Side-Chain Choices in a Minibinder for Ferrous Iron Transport Protein A

The binding site on ferrous iron transport protein A mixes two kinds of chemistry. Its strands and loops display nonpolar groups, including Ile50, Leu54, Leu73 and the ring of Tyr67, alongside polar Gln23 and positively charged Arg53, Lys71 and Lys75. A binder must cover the former without depriving the latter of the partners that water supplies. All structures and binding effects here are computed estimates, untested by experiment.

Target sequence: MKVGENVSDGFVMELCGNRAAWQIELDGVESIDLEVVGNRIESAGYEVGIRNRLCWTFTGPCDLTLYPSGKLLVKTEDKDLAAEVAKKHVTEWAC

Starting binder sequence: SKYETLKQILINALQDVAKKMGSKKAMKMIAAINGLSPEEAIKLMEQVINQLAQEVEQKGGDKELQEMIKELRQLLKMVIKAAKQ

A model of the two together, with the target as the first chain:
């Protein structure tokens, strides 16, 4: 049974078991600079919560968590919003 | 729920540290966290952190990894607090 959804825009997004969050994994990316990428997300209108070497968390249009691997947890029940965030992540934040 | 969100955040962080350290034992333990009651999951997550901490010390106590262990413990405290709400 397939639970996640593959997208051709350089990422895979997968619903977490609690139905209220999406895990966004970037194709071909092993690591990112948390400071660089996190600052870009903040500049996009999100407020930073937790900020350490394991992850940065954000509040805004939806709650986000960014990891050193480039993985992004997007807390929303809205799949279309999660996909929009994922596309921004791939094209604007993690690049 | 806040608990489920923080639990997922901690699971992802545990996976990242375990992969960085090459700890297959920790990765197997992490895989068992989902499906447990909150009380059991918290105990296993603490055991994973302790396992990783022991491995850090066995490899000479790398300062960056020691800081990551501290940060994992902080996340666990947040998970525990959320589980009581």
């Amino acid at each position: 049974m397939k639970v996640g959804e593959n997208v051709s825009d350089g990422f895979v997004m997968e619903l977490c078991g609690n139905r209220a969050a999406w895990q966004i994994e970037l194709d071909g990316v092993e690591s990112i600079d948390l400071e660089v990428v996190g600052n870009r997300i903040e500049s996009a209108g999100y407020e930073v919560g937790i900020r350490n070497r394991l992850c940065w968390t954000f509040t805004g249009p939806c709650d986000l968590t960014l990891y050193p691997s480039g993985k992004l947890l997007v807390k929303t029940e809205d799949k279309d919003l999660a996909a929009e965030v994922a596309k921004k992540h791939v094209t604007e934040w993690a690049c | 729920s806040k608990y489920e969100t923080l639990k997922q955040i901690l699971i992802n962080a545990l996976q990242d540290v375990a992969k960085k350290m090459g700890s297959k034992k920790a990765m197997k333990m992490i895989a068992a966290i989902n499906g447990l009651s909150p009380e059991e999951a918290i105990k296993l997550m603490e055991q994973v952190i302790n396992q990783l901490a022991q491995e850090v010390e066995q490899k000479g106590g790398d300062k960056e990894l020691q800081e990551m262990i501290k940060e994992l413990r902080q996340l666990l405290k947040m998970v525990i607090k959320a589980a009581k709400q």

The binder, 85 residues long, approaches the site with helices 1 and 4. Mutations always refer to the binder, and each round is compared with the parent sequence, the best design up to that point.

Round 1. Consider Q8M, N12H and Q15E in helix 1, which together improve predicted binding. Met8 keeps Gln8's contact with target Leu73 and exchanges target Cys16 for Ala21. Like Asn12, His12 touches target Tyr67 and hydrogen-bonds to Gln23, but it trades a hydrogen bond to Tyr67 for one to Lys71 and also lies against Gln23 and Leu73. Where Gln15 only grazed target Lys71, Glu15 forms a salt bridge, as binder Asp16 now does. The backbone of binder Ile9 gains a hydrogen bond to target Tyr67. Closer packing and charge pairing probably both contribute, and all three mutations enter the parent sequence.

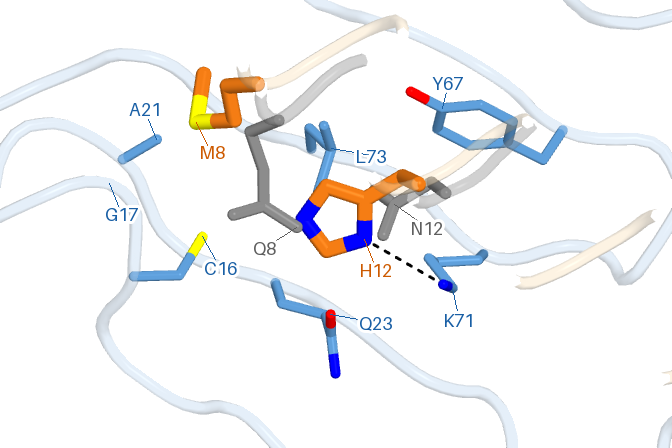
N12H and Q8M near target Ala21, Gln23, Tyr67, Lys71 and Leu73, with old side chains gray, new ones orange and target residues blue. Here and below, any dashes link polar atoms that lie close in one sampled model; some don't hold up in repeat predictions, and the text doesn't count them.

Round 2. For H12E, the prediction is that binding deteriorates. Glu12 still touches target Tyr67 and forms a salt bridge with Lys71, but gives up Gln23 and Leu73. The binder also loses Met8's contact with Ala21, Ile9's backbone hydrogen bond and Glu15's salt bridge. Another carboxylate may simply compete for the lysine, while covering less surface than histidine's ring.

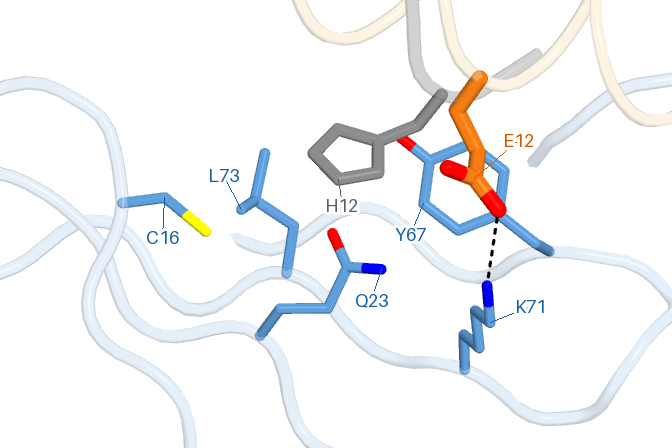
H12E beside target Gln23, Tyr67, Lys71 and Leu73.

Round 3. With M8E and A13P in helix 1, the model flags a possible affinity loss. Glu8 retains target Leu73 but not Ala21, and a charge probably suits these nonpolar neighbors poorly. Pro13 adds target Tyr67 to alanine's contact with Leu54, and binder Leu75 reaches target Ile50. However, binder His12 loses Gln23 and Leu73.

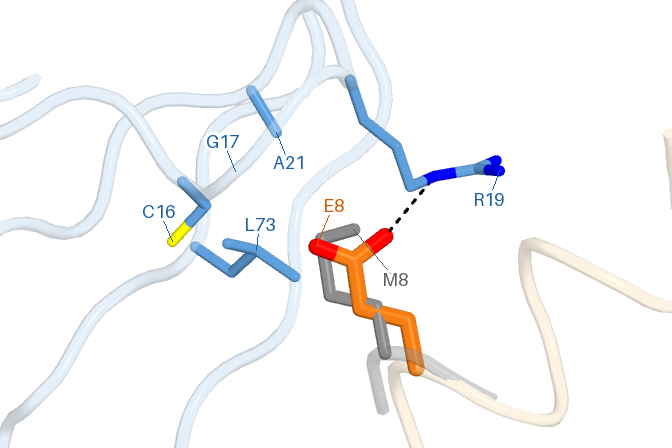
M8E near target Cys16, Ala21 and Leu73.

Round 4. The combination of M8T, A13S and, in helix 4, E67M hurts predicted binding. Short Thr8 only brushes target Tyr67 and Leu73, leaving Ala21 behind. Ser13 and Met67 keep their predecessors' contacts with target Leu54 and Arg53, respectively. Binder Ile9 loses its backbone hydrogen bond, and His12 its packing against Gln23 and Leu73. Lost reach at position 8 is a plausible cause, though not an isolated one.

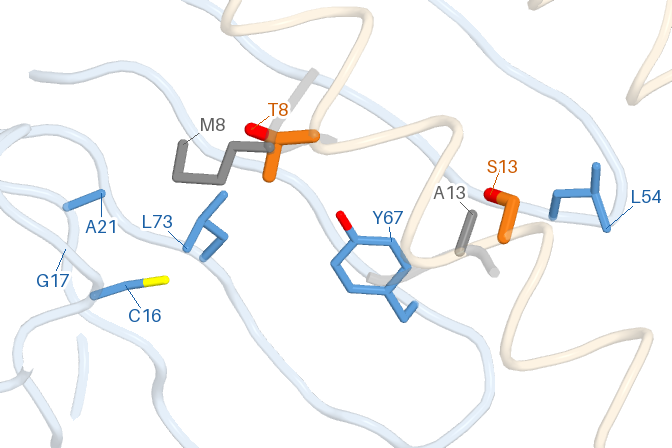
M8T and A13S near target Ala21, Leu54, Tyr67 and Leu73.

Round 5. Consider A13R, which greatly worsens predicted binding. Ala13 sits against target Leu54, whereas the arginine variant cannot be placed reliably on the target. The likely explanation is that a long, charged side chain does not fit this close, nonpolar contact.

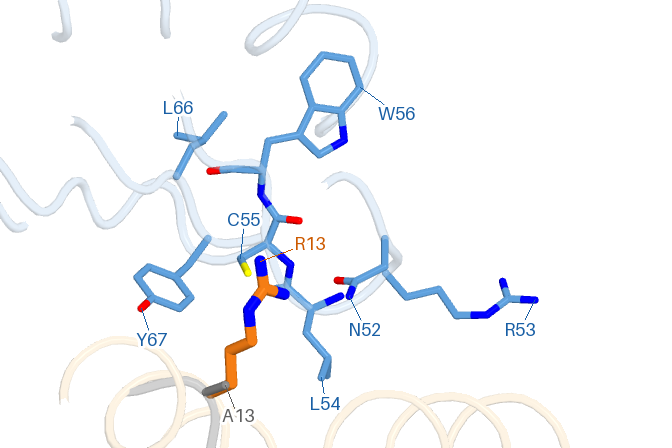
A13R overlaid on the parent's pose, near target Arg53, Leu54 and Tyr67.

Round 6. For L72I in helix 4, predicted binding deteriorates sharply. Leu72 rests against target Leu54, but its isomer yields no dependable binding geometry. Isoleucine branches nearer the backbone, so shape appears to matter here as well as hydrophobicity.

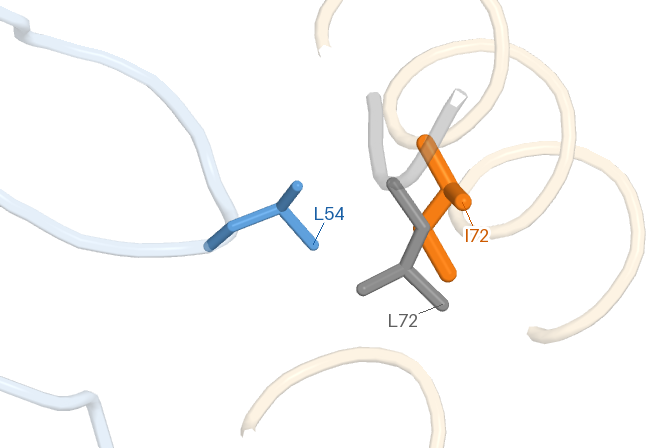
L72I beside target Leu54.

Round 7. With E71K in helix 4, the model flags a large affinity loss. Binder Glu71 lies along target Asn52, Arg53 and Leu54 and accepts a hydrogen bond from the Arg53 backbone. With lysine, the complex becomes uncertain. Lysine cannot accept that bond and would probably be repelled by the arginine.

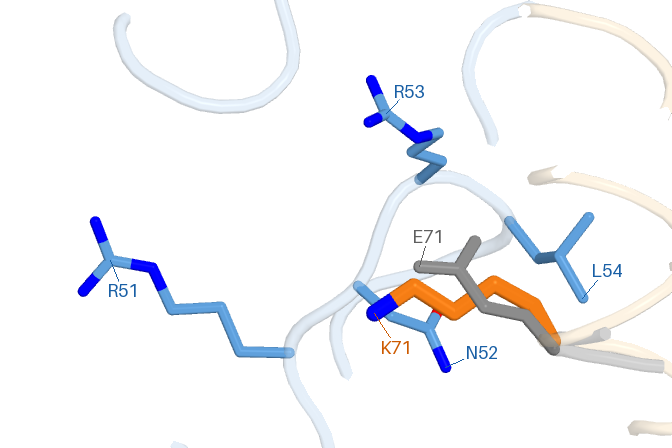
E71K overlaid on the parent's pose, near target Asn52, Arg53 and Leu54.

Round 8. Pairing A13P with M68N in helix 4 is roughly neutral for predicted binding. Asn68 preserves methionine's contact with target Leu54, and Pro13 again adds Tyr67. Binder Leu75 gains target Ile50, while His12 loses Gln23 and its hydrogen bond to Lys71. These changes may cancel, and the parent sequence stands. Tolerance of proline here suggests, without proving, that M8E was the liability in round 3.

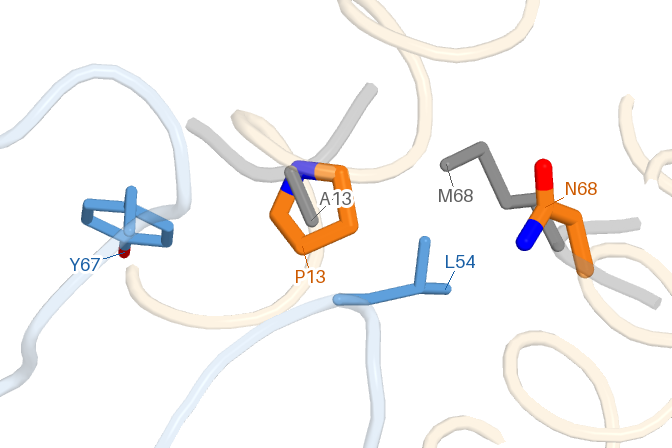
A13P and M68N beside target Leu54 and Tyr67.

Round 9. Consider I9V, E15S and L72N, which together greatly worsen predicted binding. In the parent, these positions touch target Thr65, Lys71 and Leu54, respectively; the variant has no trustworthy placement. Valine shortens a nonpolar side chain, serine removes a charge, and asparagine offers leucine a polar partner. Any of these could be responsible.

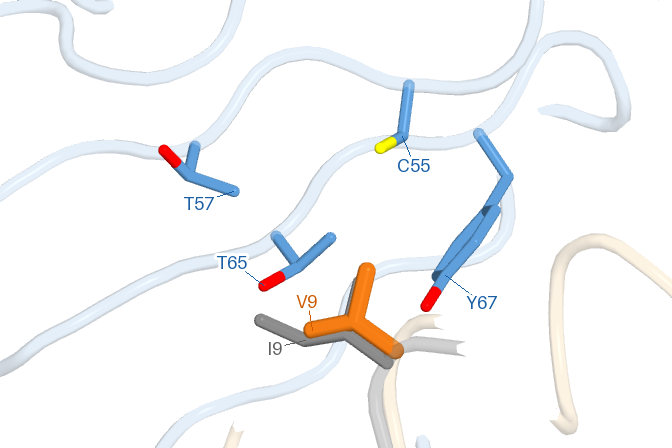
I9V overlaid on the parent's pose, near target Cys55, Thr57, Thr65 and Tyr67.

Round 10. For I9S with E67Y, predicted binding deteriorates severely, and the model settles on no convincing complex. Binder Ile9 had lain against target Thr65, and Glu67 against Arg53. Small, polar serine may leave the strand surface uncovered, although the bulky tyrosine could also be at fault.

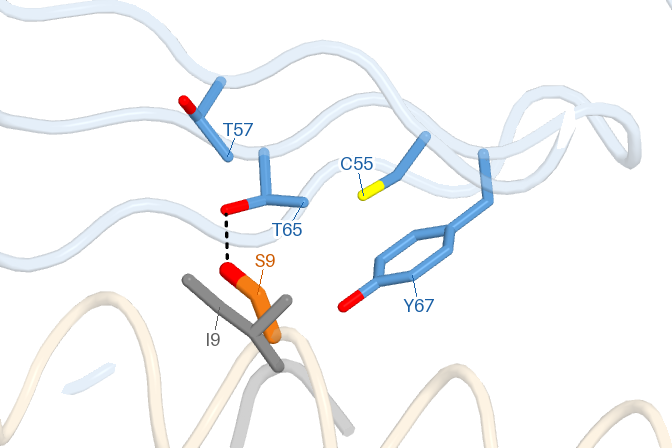
I9S near target Cys55, Thr57, Thr65 and Tyr67.

Round 11. With T5D in helix 1 and E67L, the model flags a possible affinity gain. Thr5 hydrogen-bonded to target Lys75; Asp5 lies against it and forms a salt bridge. Leu67, like the glutamate before it, touches target Arg53, perhaps favoring the arginine's hydrocarbon stem. The new charge pair is an attractive explanation, but neither mutation is tested alone. Both join the parent sequence.

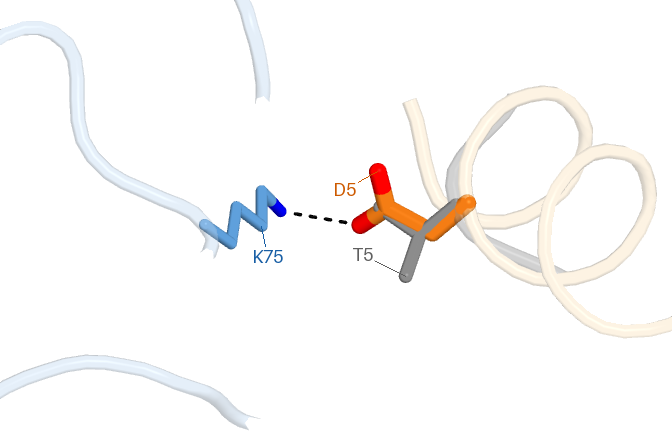
T5D beside target Lys75.

Round 12. The L72F change helps predicted binding and is carried forward. Phe72 meets target Leu54 just as leucine did, and binder His12 no longer presses against Gln23, although their hydrogen bond remains. The contacts alone do not explain the gain. A broad ring may cover Leu54 more fully, without isoleucine's branch near the backbone.

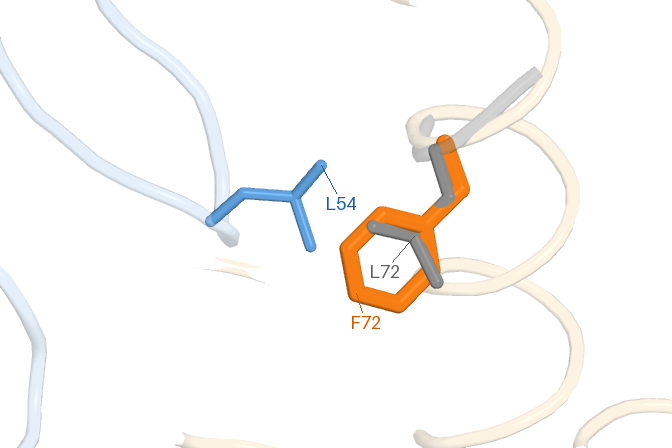
L72F beside target Leu54.

Round 13. Consider H12N, Q66V and E71D, which together worsen predicted binding. Asn12 keeps the hydrogen bonds to target Gln23 and Lys71 and still touches Tyr67, but leans on Lys71 instead of Leu73. Asp71 preserves the hydrogen bond to the target's Arg53 backbone, yet loses the packing and salt bridge that Glu71 now makes with that residue. Position 66, in helix 4, has no lasting target contact in either form. Both smaller interface residues may lack reach.

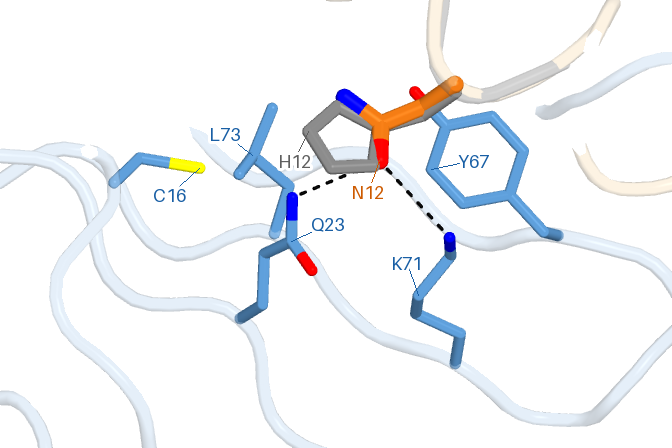
H12N near target Gln23, Tyr67, Lys71 and Leu73.

Round 14. For K63P with M68S, both in helix 4, predicted binding deteriorates. Met68 covers target Arg53 and Leu54 in this parent, whereas Ser68 scarcely reaches them, and binder Glu71 loses its salt bridge. Serine may be too short where asparagine was tolerated. Position 63 has no regular target contact, but proline there could disturb the helix.

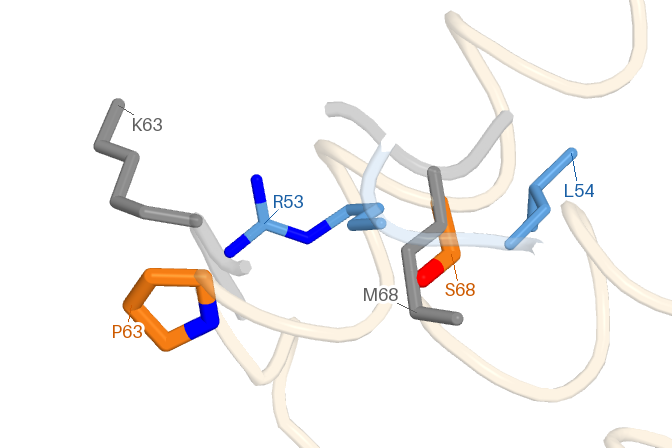
M68S and K63P, with target Arg53 and Leu54.

Round 15. With G35A in a loop and E40D and K59R in helix 3, the model flags little change in affinity. None of these positions consistently touches the target before or after, which probably explains why such conservative substitutions matter little. The parent sequence is retained.

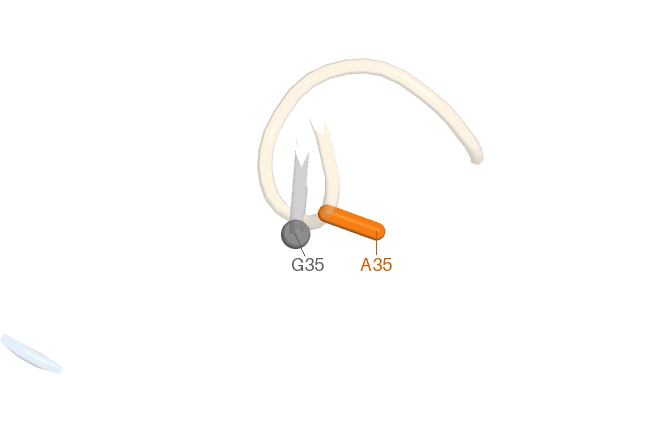
G35A, with no target residue near enough to draw.

Round 16. Combining G61N in a loop with F72R badly hurts predicted binding, leaving the binder's position unresolved. Gly61 had no steady partner on the target, while Phe72 covered Leu54. Placing a positive charge against that leucine, next to target Arg53, is the likelier problem, though losing glycine could also strain the loop.

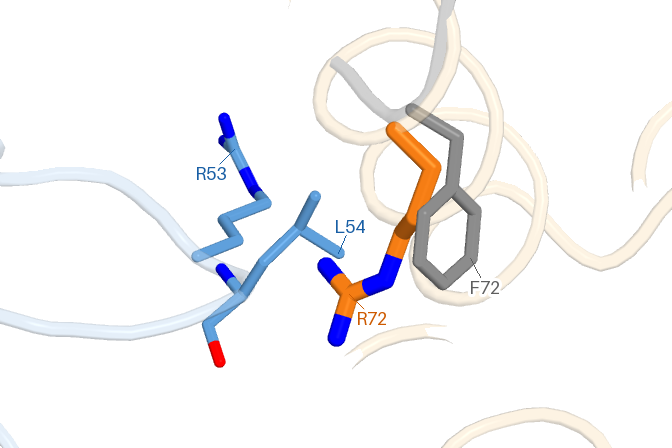
F72R overlaid on the parent's pose, near target Arg53 and Leu54.

Round 17. Consider E15D, E64D and E71M, which together greatly worsen predicted binding. Shorter Asp15 loses the salt bridge to target Lys71, whereas Asp64 in helix 4 keeps its bridge to Arg53. Met71 still lies along target Asn52, Arg53 and Leu54 but forms neither the hydrogen bond nor the salt bridge. Binder Met78 also loses target Ile50. Packing seems unable to replace well-placed carboxylates.

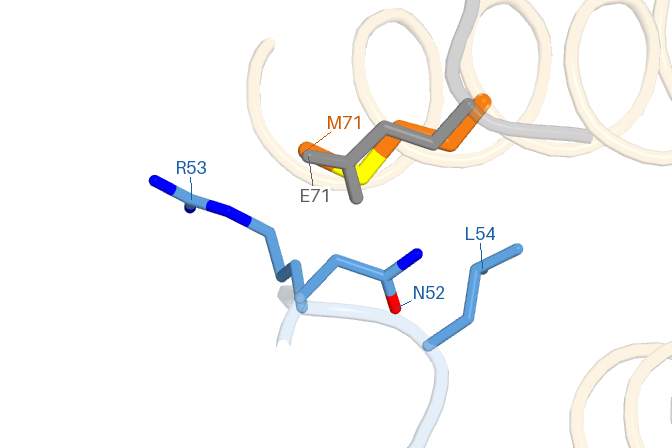
E71M beside target Asn52, Arg53 and Leu54.

Round 18. For I9R, predicted binding deteriorates sharply. Arg9 keeps the backbone hydrogen bond to target Tyr67, but its side chain touches Cys55 instead of Thr65. Binder His12 regains packing against Gln23, while Met78 loses target Ile50. This strand surface probably accommodates isoleucine's hydrocarbon far better than a long, charged group.

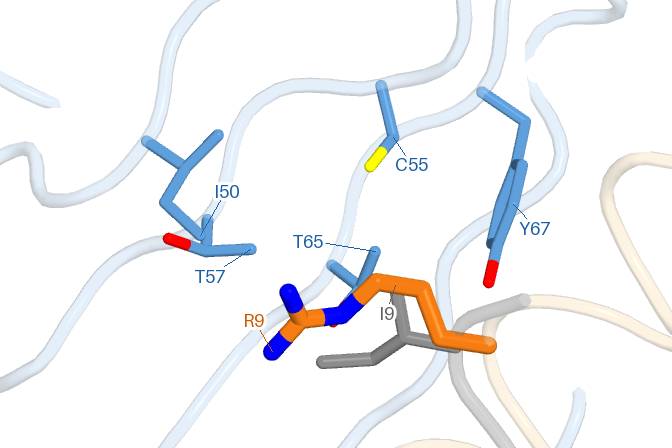
I9R near target Ile50, Cys55, Thr57, Thr65 and Tyr67.

Round 19. With E15K, E71R and F72Y, the model flags a large affinity loss and finds no reliable arrangement. The charge reversals replace the partners of target Lys71 and Arg53 with groups likely to repel them, and tyrosine brings a hydroxyl toward Leu54. The reversal at binder position 71 echoes round 7; tyrosine's own effect remains unknown.

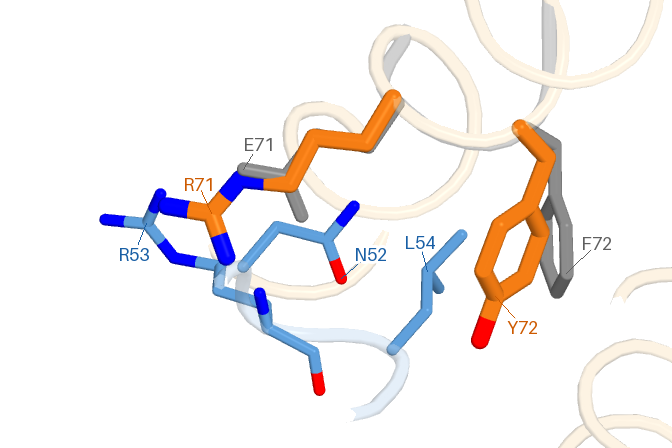
E71R and F72Y overlaid on the parent's pose, near target Asn52, Arg53 and Leu54.

The best design overall is that of round 12, carrying T5D, Q8M, N12H, Q15E, E67L and L72F. Its interface is modeled with confidence, and its predicted binding is far better than that of the starting binder.

Final binder sequence: SKYEDLKMILIHALEDVAKKMGSKKAMKMIAAINGLSPEEAIKLMEQVINQLAQEVEQKGGDKELQLMIKEFRQLLKMVIKAAKQ

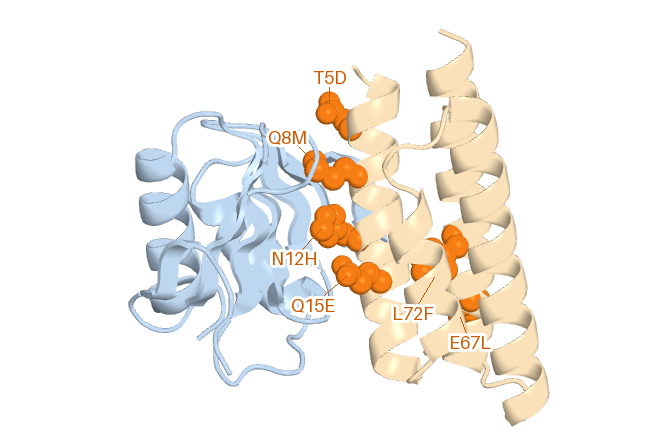
The final complex, with the target pale blue, the binder pale orange and side chains that differ from the start as orange spheres.

For this target, the predictions favor well-fitted nonpolar side chains accompanied by acids that reach the positive charges. On helix 1, Met8 covers target Ala21 and Leu73, Ile9 meets Thr65, and compact Ala13 now sits against Tyr67. His12 combines packing on the strands with hydrogen bonds to target Gln23 and Lys71. Binder Asp5 pairs with target Lys75, and binder Glu15 and Asp16 with target Lys71, with Asp16 also hydrogen-bonding to Ser69.

On helix 4, the favored arrangement encloses target Arg53 and Leu54. Binder Glu71 engages both the charge and the backbone of the arginine, and Glu64 adds a salt bridge. Binder Leu67, Met68 and especially Phe72 supply nonpolar cover, while Met78 reaches target Ile50.

The clearest things to avoid, because each lowers predicted binding on its own, are arginine at binder position 9 or 13, glutamate at 12, lysine at 71 and isoleucine at 72. Combined mutations also caution, less firmly, against shortening the side chains at 8, 9, 15 and 71, and against placing a charge at 8 or 72.